# Side-chain replacements in a minibinder against an archaeal OB domain protein

The target was an OB domain-containing protein from a Hadesarchaea archaeon.

Target sequence: MEGVRLNRFLRSAYREKRIEDISVEDGRVRILGVVIDVGEVEFVIADESSQISCIADDPSKLQGLKRGDIVRVFGFPLRTVGEPKLQVDIIQKLDGLNVQLYREVQQEISWLEGMVRW

Starting binder sequence: MEIFKEYAEEIIKRYKSDPEKAMVGVVALGDIVIDKFGLSSEEVEELIKIENEFLEKIKKLSQ

In silico complex, binder last:
Amino acid sequence: MEGVRLNRFLRSAYREKRIEDISVEDGRVRILGVVIDVGEVEFVIADESSQISCIADDPSKLQGLKRGDIVRVFGFPLRTVGEPKLQVDIIQKLDGLNVQLYREVQQEISWLEGMVRW
Amino acid sequence: MEIFKEYAEEIIKRYKSDPEKAMVGVVALGDIVIDKFGLSSEEVEELIKIENEFLEKIKKLSQ
Repeated sequence: MEGVRLNRFLRSAYREKRIEDISVEDGRVRILGVVIDVGEVEFVIADESSQISCIADDPSKLQGLKRGDIVRVFGFPLRTVGEPKLQVDIIQKLDGLNVQLYREVQQEISWLEGMVRW
Repeated sequence: MEIFKEYAEEIIKRYKSDPEKAMVGVVALGDIVIDKFGLSSEEVEELIKIENEFLEKIKKLSQ
């Protein structure tokens, strides 16, 4: 049983998702959004598509986090009744990031990948 | 992480007069590296530390 679920760990990359596209079948995901609410061990982020509650096991991960912060969050979806929640591994504050420009650049990334040698 | 640093320096040079675009480029480069190399949690933590250093560099250069 655990070995079958671990097949998803072989593709362990945090896959970029829009919040509306997150499902419990996804493994690790990464999302970029704006903090709209902050509690002690939980916070809510929103992107242009939807919003999602994020749970941190360690309250120190939320240190300094406030409404309006732009963040990139790395975690995995939890099965819940209703909408999925995200269990957070990593929170990165991206203060000053132009989110609209970021989304536009993502659309151009394929030509950039052609310029950058891997 | 050397490949990220190398290309991040190039992004900063190319967008020296456009710090918003330079910052976006560095973050987008991070996304590409994560996808191409399938970074683990520990590797992502290392990457974002480096990424944040470049972002702070861009902010200081734009003052």

All structures and binding outcomes here were predicted by computation, and none was measured.

## M to F at position 23

This replacement is best thought of as neutral for predicted binding. In the binder's second helix, M23 had only grazed target D95, G96 and L97, whereas the new ring rested against the last two. The closer contact brought no evident benefit, and the starting design remained the parent.

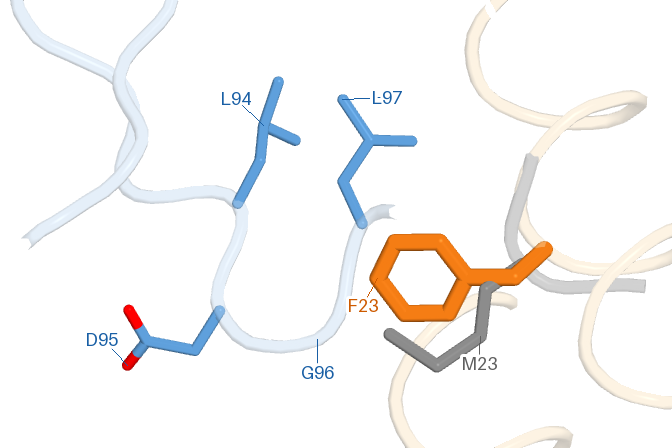
M to F at position 23 beside target L94 to L97, with the old side chain gray, the new one orange and target residues blue. Only one of the repeated predictions is pictured each time, with dashes for its possible hydrogen bonds; the text follows the consensus of the predictions, so the two can differ.

## K to H at position 59

Histidine seemed to leave predicted affinity intact. In the third helix, K59 had donated a hydrogen bond to the backbone of target D95, while the shorter H59 made no lasting contact. That bond appeared dispensable, but with nothing gained overall, the parent was kept.

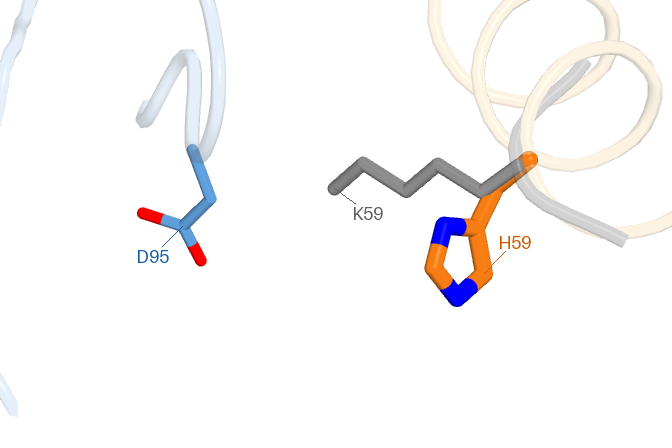
K to H at position 59, with target D95.

## R to N at position 14 and V to L at position 33

The mutant's modelled complex was likely no tighter or looser than the parent's. Binder position 14, in the first helix, had no stable partner with either residue, and leucine simply took over valine's nonpolar contact with target W118. Neither replacement was retained.

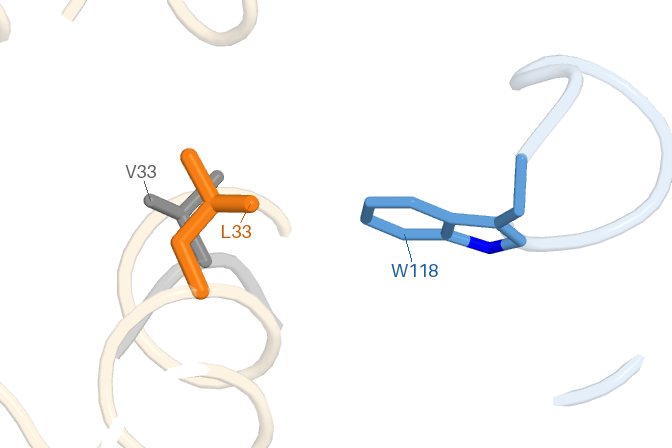
V to L at position 33, with target W118.

## I to L at position 32 and K to E at position 57

With this pair, the binder was predicted to bind more readily, and it became the parent. L32, in the second helix, kept isoleucine's contacts with target I109, E113 and W118 and added L112. Binder I11, Y15 and M23 also gained contacts with target M115, W111 and L97, respectively. Position 57 had no persistent contact either way, so leucine's different branching was the more plausible cause, although the two changes were not separated.

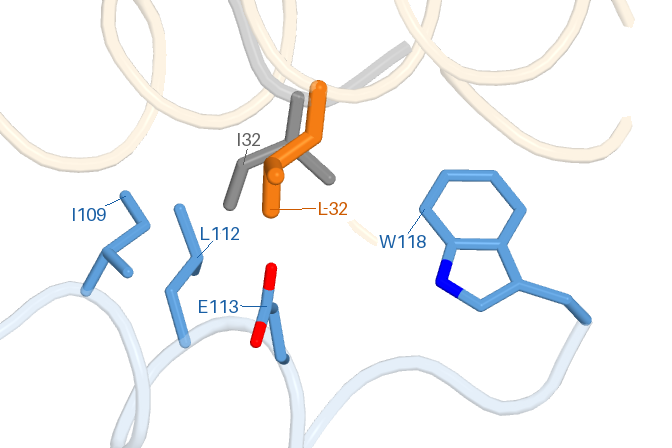
I to L at position 32, with target I109, L112, E113 and W118.

## G to I at position 38

This loop replacement can be regarded as neutral in the model. G38 had brushed target A13, whereas I38 lay against target R11 and S12 and formed a backbone hydrogen bond to R11. Binder S41 lost its hydrogen bond to target Y14, possibly offsetting the gain. The parent stood.

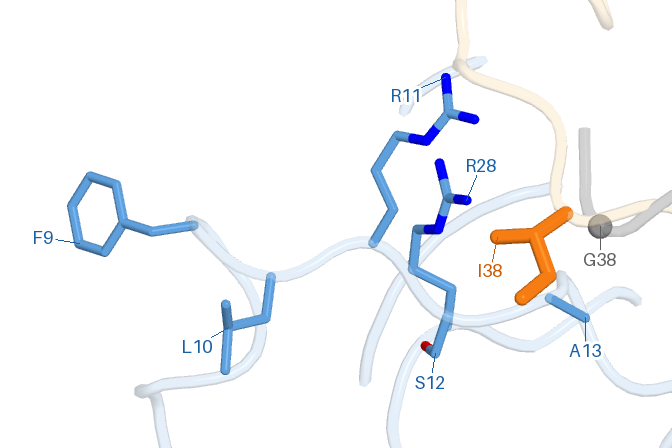
G to I at position 38, with target F9 to A13 and R28.

## M to Y at position 23

Tyrosine appeared to leave computed affinity unchanged and was not adopted. It preserved methionine's packing against target G96 and L97 and added a hydrogen bond to the D95 backbone, while binder K59 traded its own bond there for a salt bridge with D95. Neither aromatic residue had offered an advantage beside this target loop.

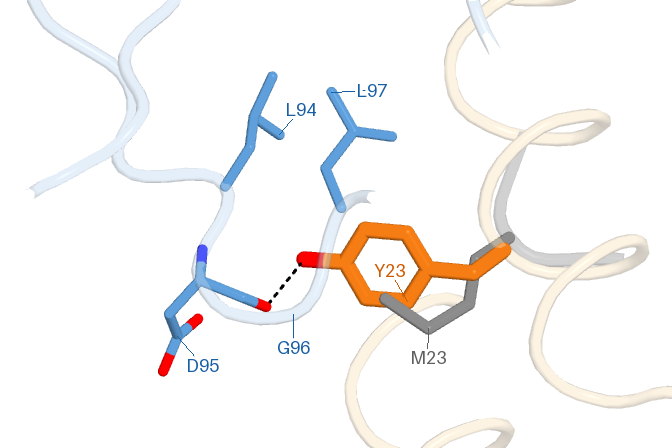
M to Y at position 23, with target L94 to L97.

## V to W at position 44

The predicted complex was likely far looser than the parent's, and the mutant was set aside. V44, in the third helix, had nestled among target Y14, F74 and I90. Tryptophan lost I90 and reached S12 and A13, the binder shifted, and its first helix lost contacts with target V116, R117 and W118. The indole was probably too large for the site.

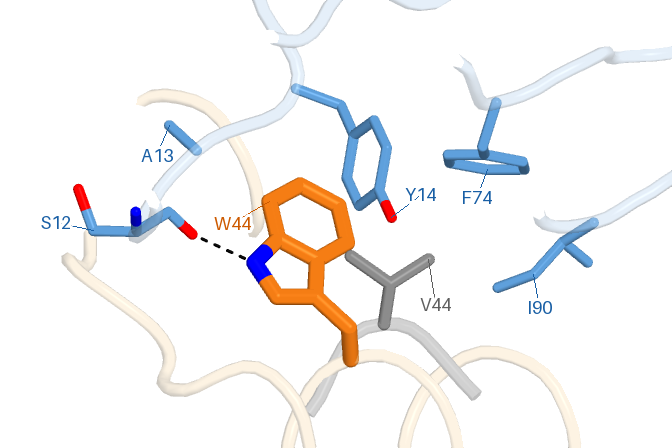
V to W at position 44, with target S12, A13, Y14, F74 and I90.

## I to L at position 34 and V to F at position 44

Carrying these replacements, the binder was expected to bind much less readily, so the parent was kept. L34 still met target R30 and F74, and F44 still met target Y14, F74 and I90, but binder Y7 and I11 lost their hold on target M115 to R117. The resemblance to the tryptophan mutant suggested excess bulk at position 44, though L34 may have contributed.

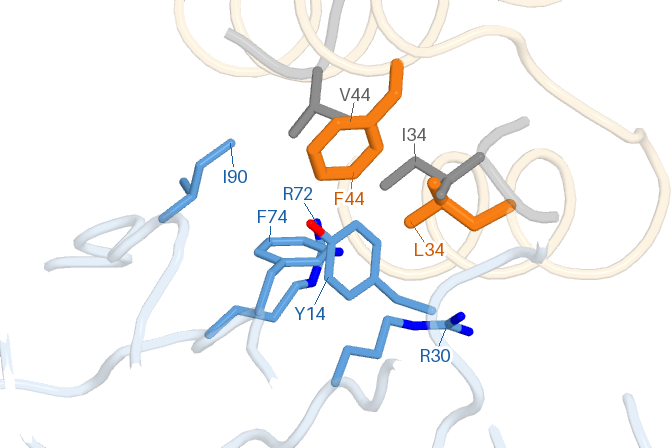
V to F at position 44 and I to L at position 34, with target Y14, R30, R72, F74 and I90.

## D to E at position 31

The longer acid counted as neutral for predicted binding and was not carried forward. From the second helix, E31 kept both salt bridges to target R30 and R72 but lost the hydrogen bond to target Y102. The charge pairing perhaps mattered more than the exact reach of the side chain.

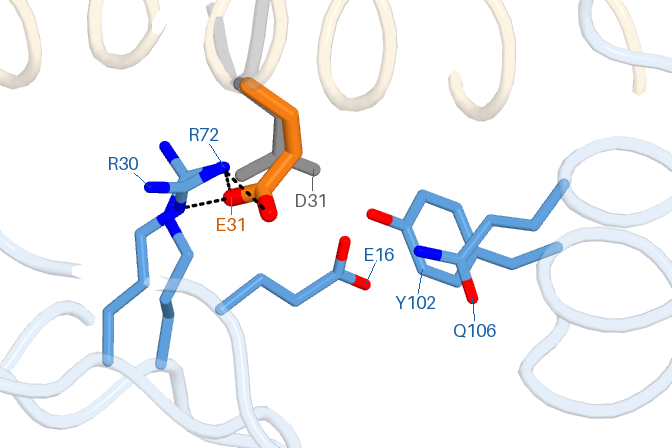
D to E at position 31, with target E16, R30, R72 and Y102.

## I to F at position 11 and I to V at position 48

Together these seemed to diminish modelled affinity, and both were dropped. F11 touched target W111 and L112 instead of M115, while V48 retained target F74 and Q92. Binder I3, Y15 and V27 each lost a contact. The larger ring may have unsettled the first helix, but its effect was not isolated.

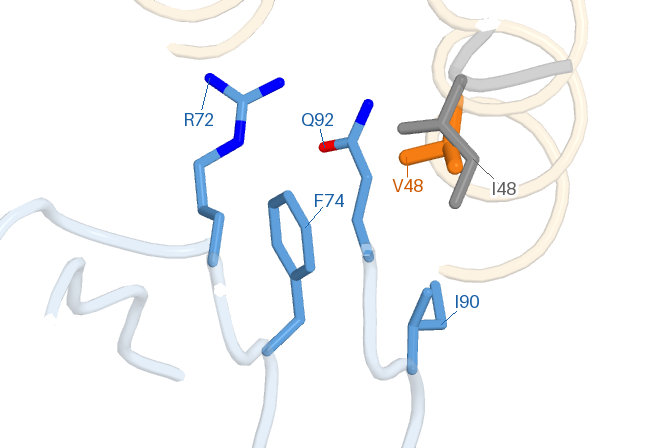
I to V at position 48, with target R72, F74, I90 and Q92.

## V to A at position 24 and G to A at position 30

The computed complex was likely tighter than the parent's, and this mutant replaced it. A24 kept valine's contacts with target L101, Y102 and V105, A30 lightly touched target R72, and binder A28 now met target Y102, although M23 and I48 each lost a contact. Less bulk at position 24 may have let the second helix settle closer, and alanine generally stabilizes a helix better than glycine. Either effect could have contributed.

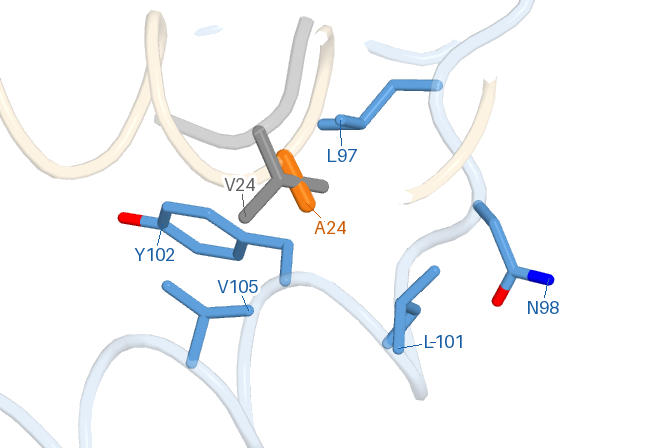
V to A at position 24, with target L97, N98, L101, Y102 and V105.

## L to N at position 29

This replacement amounted to a downgrade in predicted binding and was rejected. L29 had only skimmed target L112 and V116, and N29 only skimmed I109, yet binder K36 and F37 both lost contact with target W118. Asparagine, polar and a poor helix former, may have weakened the second helix that presented them.

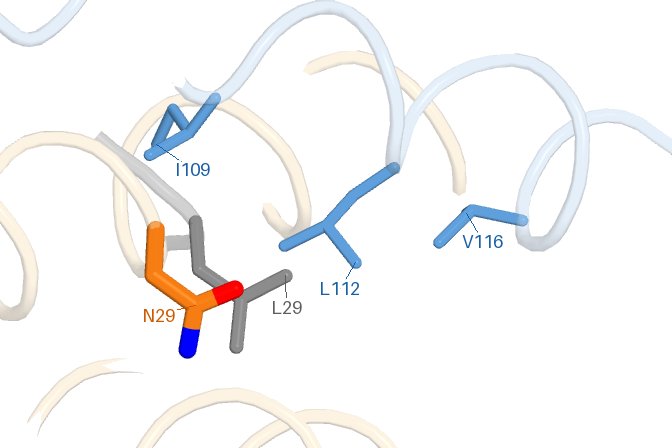
L to N at position 29, with target I109, L112 and V116.

## E to K at position 20 and L to I at position 32

The pair appeared to lower predicted affinity, leaving the parent in place. Binder position 20 remained at the fringe of the interface, while I32 and F37 both lacked the parent's contact with target W118. This fitted a preference for leucine at position 32, though the accompanying charge reversal prevented a firm attribution.

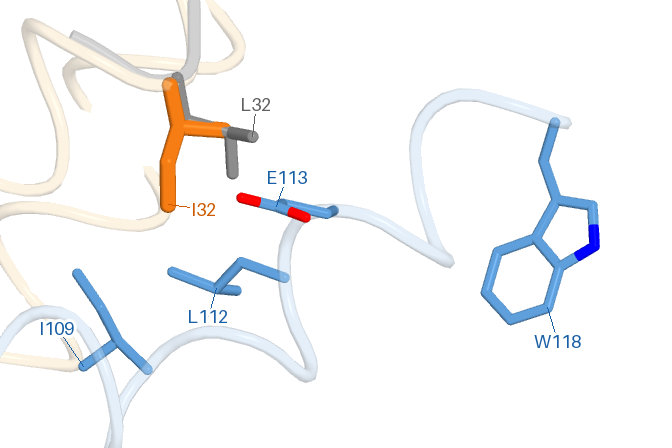
L to I at position 32, with target I109, L112, E113 and W118.

## F to L at position 37

With leucine here, the binder was predicted to engage the target more readily, and it became the parent. At the end of the second helix, L37 maintained the packing against target W118 and gained a backbone hydrogen bond to target R8. Leucine's side chain cannot form such a bond, so its smaller size presumably let the main chain adopt a suitable position.

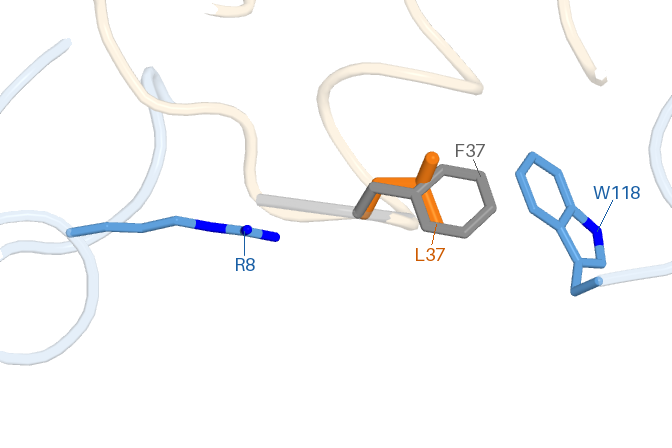
F to L at position 37, with target R8 and W118.

## Y to F at position 15

The modelled complex was likely as tight as that of the parent, which was retained. Both rings lay against target W111 from the first helix, suggesting that the tyrosine hydroxyl contributed little.

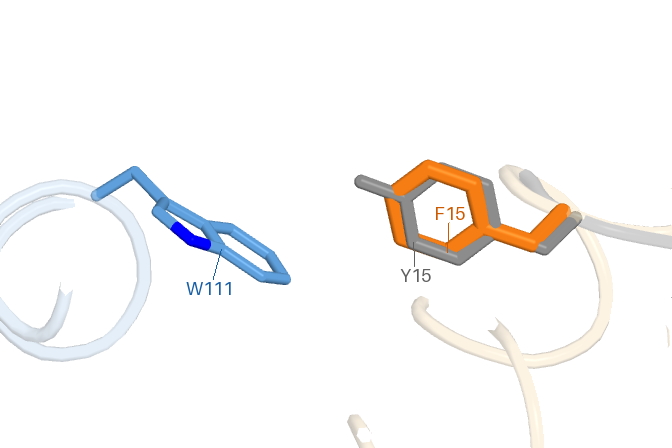
Y to F at position 15, with target W111.

## A to E at position 24 and A to I at position 28

So altered, the binder was expected to bind less readily, and the alanines stayed. E24 added target L97 and N98, with a hydrogen bond to the N98 backbone, while I28 extended beyond target Y102 to V105, Q106 and I109. Crowding between the helices, or the cost of placing a carboxylate among nonpolar groups, may have outweighed these extra contacts.

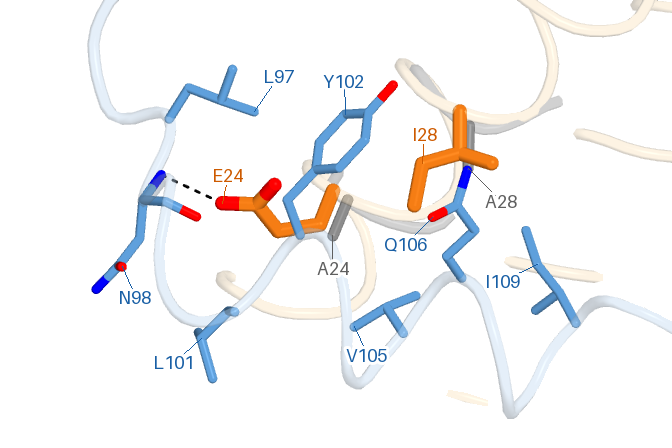
A to E at position 24 and A to I at position 28, with target L97, N98, L101, Y102, V105, Q106 and I109.

## G to P at position 25 and I to K at position 34

This pair is best read as a predicted downgrade, and it was discarded. P25 pressed on target V105, which glycine had only grazed, but proline tends to distort a helix. K34 kept target R30 and F74 and gained a backbone hydrogen bond to S12, yet brought positive charge near target R30 and R72. Either liability could have explained the loss.

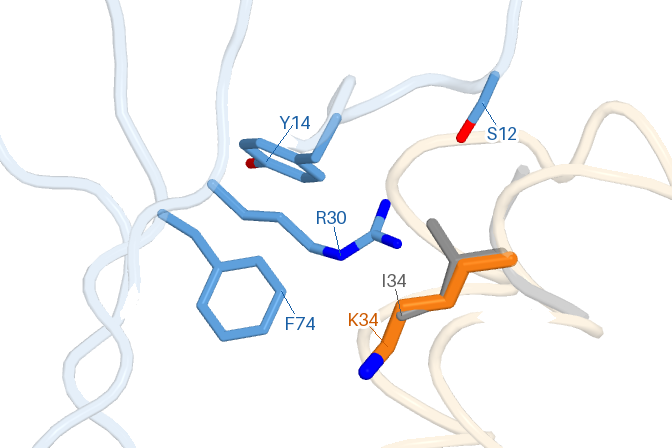
I to K at position 34, with target S12, Y14, R30 and F74.

## I to T at position 48

Threonine seemed to preserve computed affinity, and the parent was unchanged. I48 had leaned on target Q92, while T48 also reached target F74 and made a backbone hydrogen bond to Q92. This partly polar site apparently accepted either side chain.

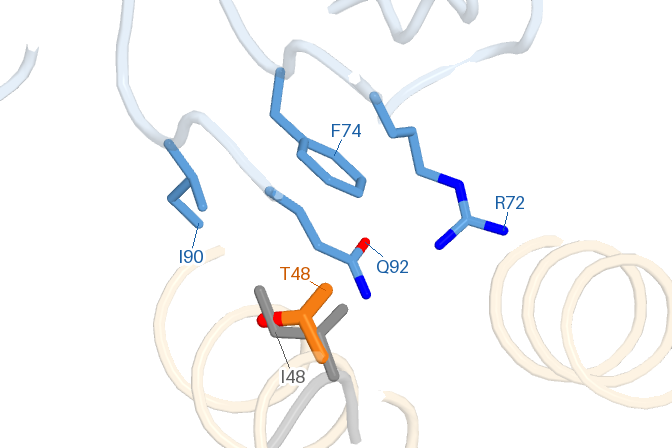
I to T at position 48, with target R72, F74, I90 and Q92.

## S to I at position 41 and V to I at position 44

The predicted complex was likely no different in strength from the parent's, and neither replacement was kept. I41 exchanged serine's hydrogen bond and contact with target Y14 for packing against target D89 and I90. I44 held target Y14 and F74 but lost I90. In this pairing, position 44 tolerated a modest aliphatic enlargement.

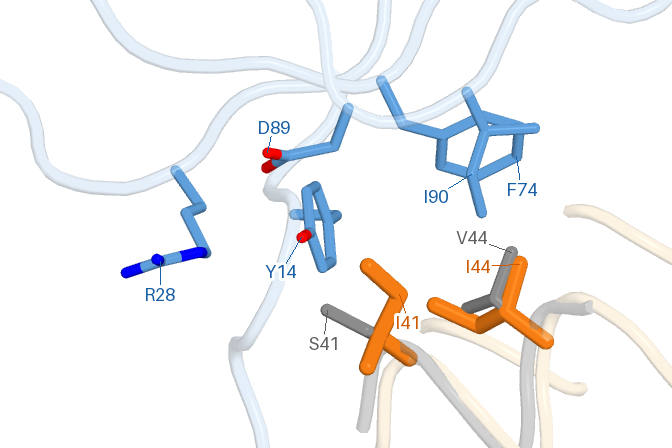
S to I at position 41 and V to I at position 44, with target Y14, R28, F74, D89 and I90.

## The resulting binder and the target's preferences

The best design carried L32, E57, A24, A30 and L37, and was predicted to bind far better than the starting binder, with a confidently modelled interface.

Final binder sequence: MEIFKEYAEEIIKRYKSDPEKAMAGVVALADLVIDKLGLSSEEVEELIKIENEFLEEIKKLSQ

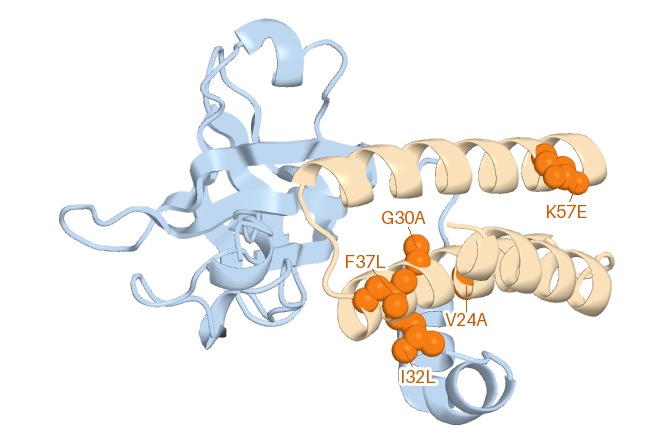
The final complex, with the target pale blue, the binder pale orange and side chains differing from the start as orange spheres.

The predictions favored an interface built around the binder's second helix. Small residues at positions 24 and 28, with valine at 27, suited the nonpolar surface around target Y102, accompanied by alanine at 30. Acids at 31 and 35 paired with target R30, the former also with R72, and leucines at 32 and 37 met target W118. The first helix added aromatic contacts, from Y7 to target M115 and V116 and from position 15 to target W111. The third supplied a compact aliphatic residue at 44 against target Y14 and F74, and polar contacts from E51 to target R72 and from both E51 and N52 to Q92.

The models most directly disfavored tryptophan at binder position 44 and asparagine at 29. Paired replacements also cautioned against phenylalanine at 44 or 11, charge or bulk at 24 and 28, proline within the second helix, and lysine beside the target's arginines. Overall, the predictions favored compact side chains that fitted and preserved packing on the target's C-terminal residues over those that merely added contacts.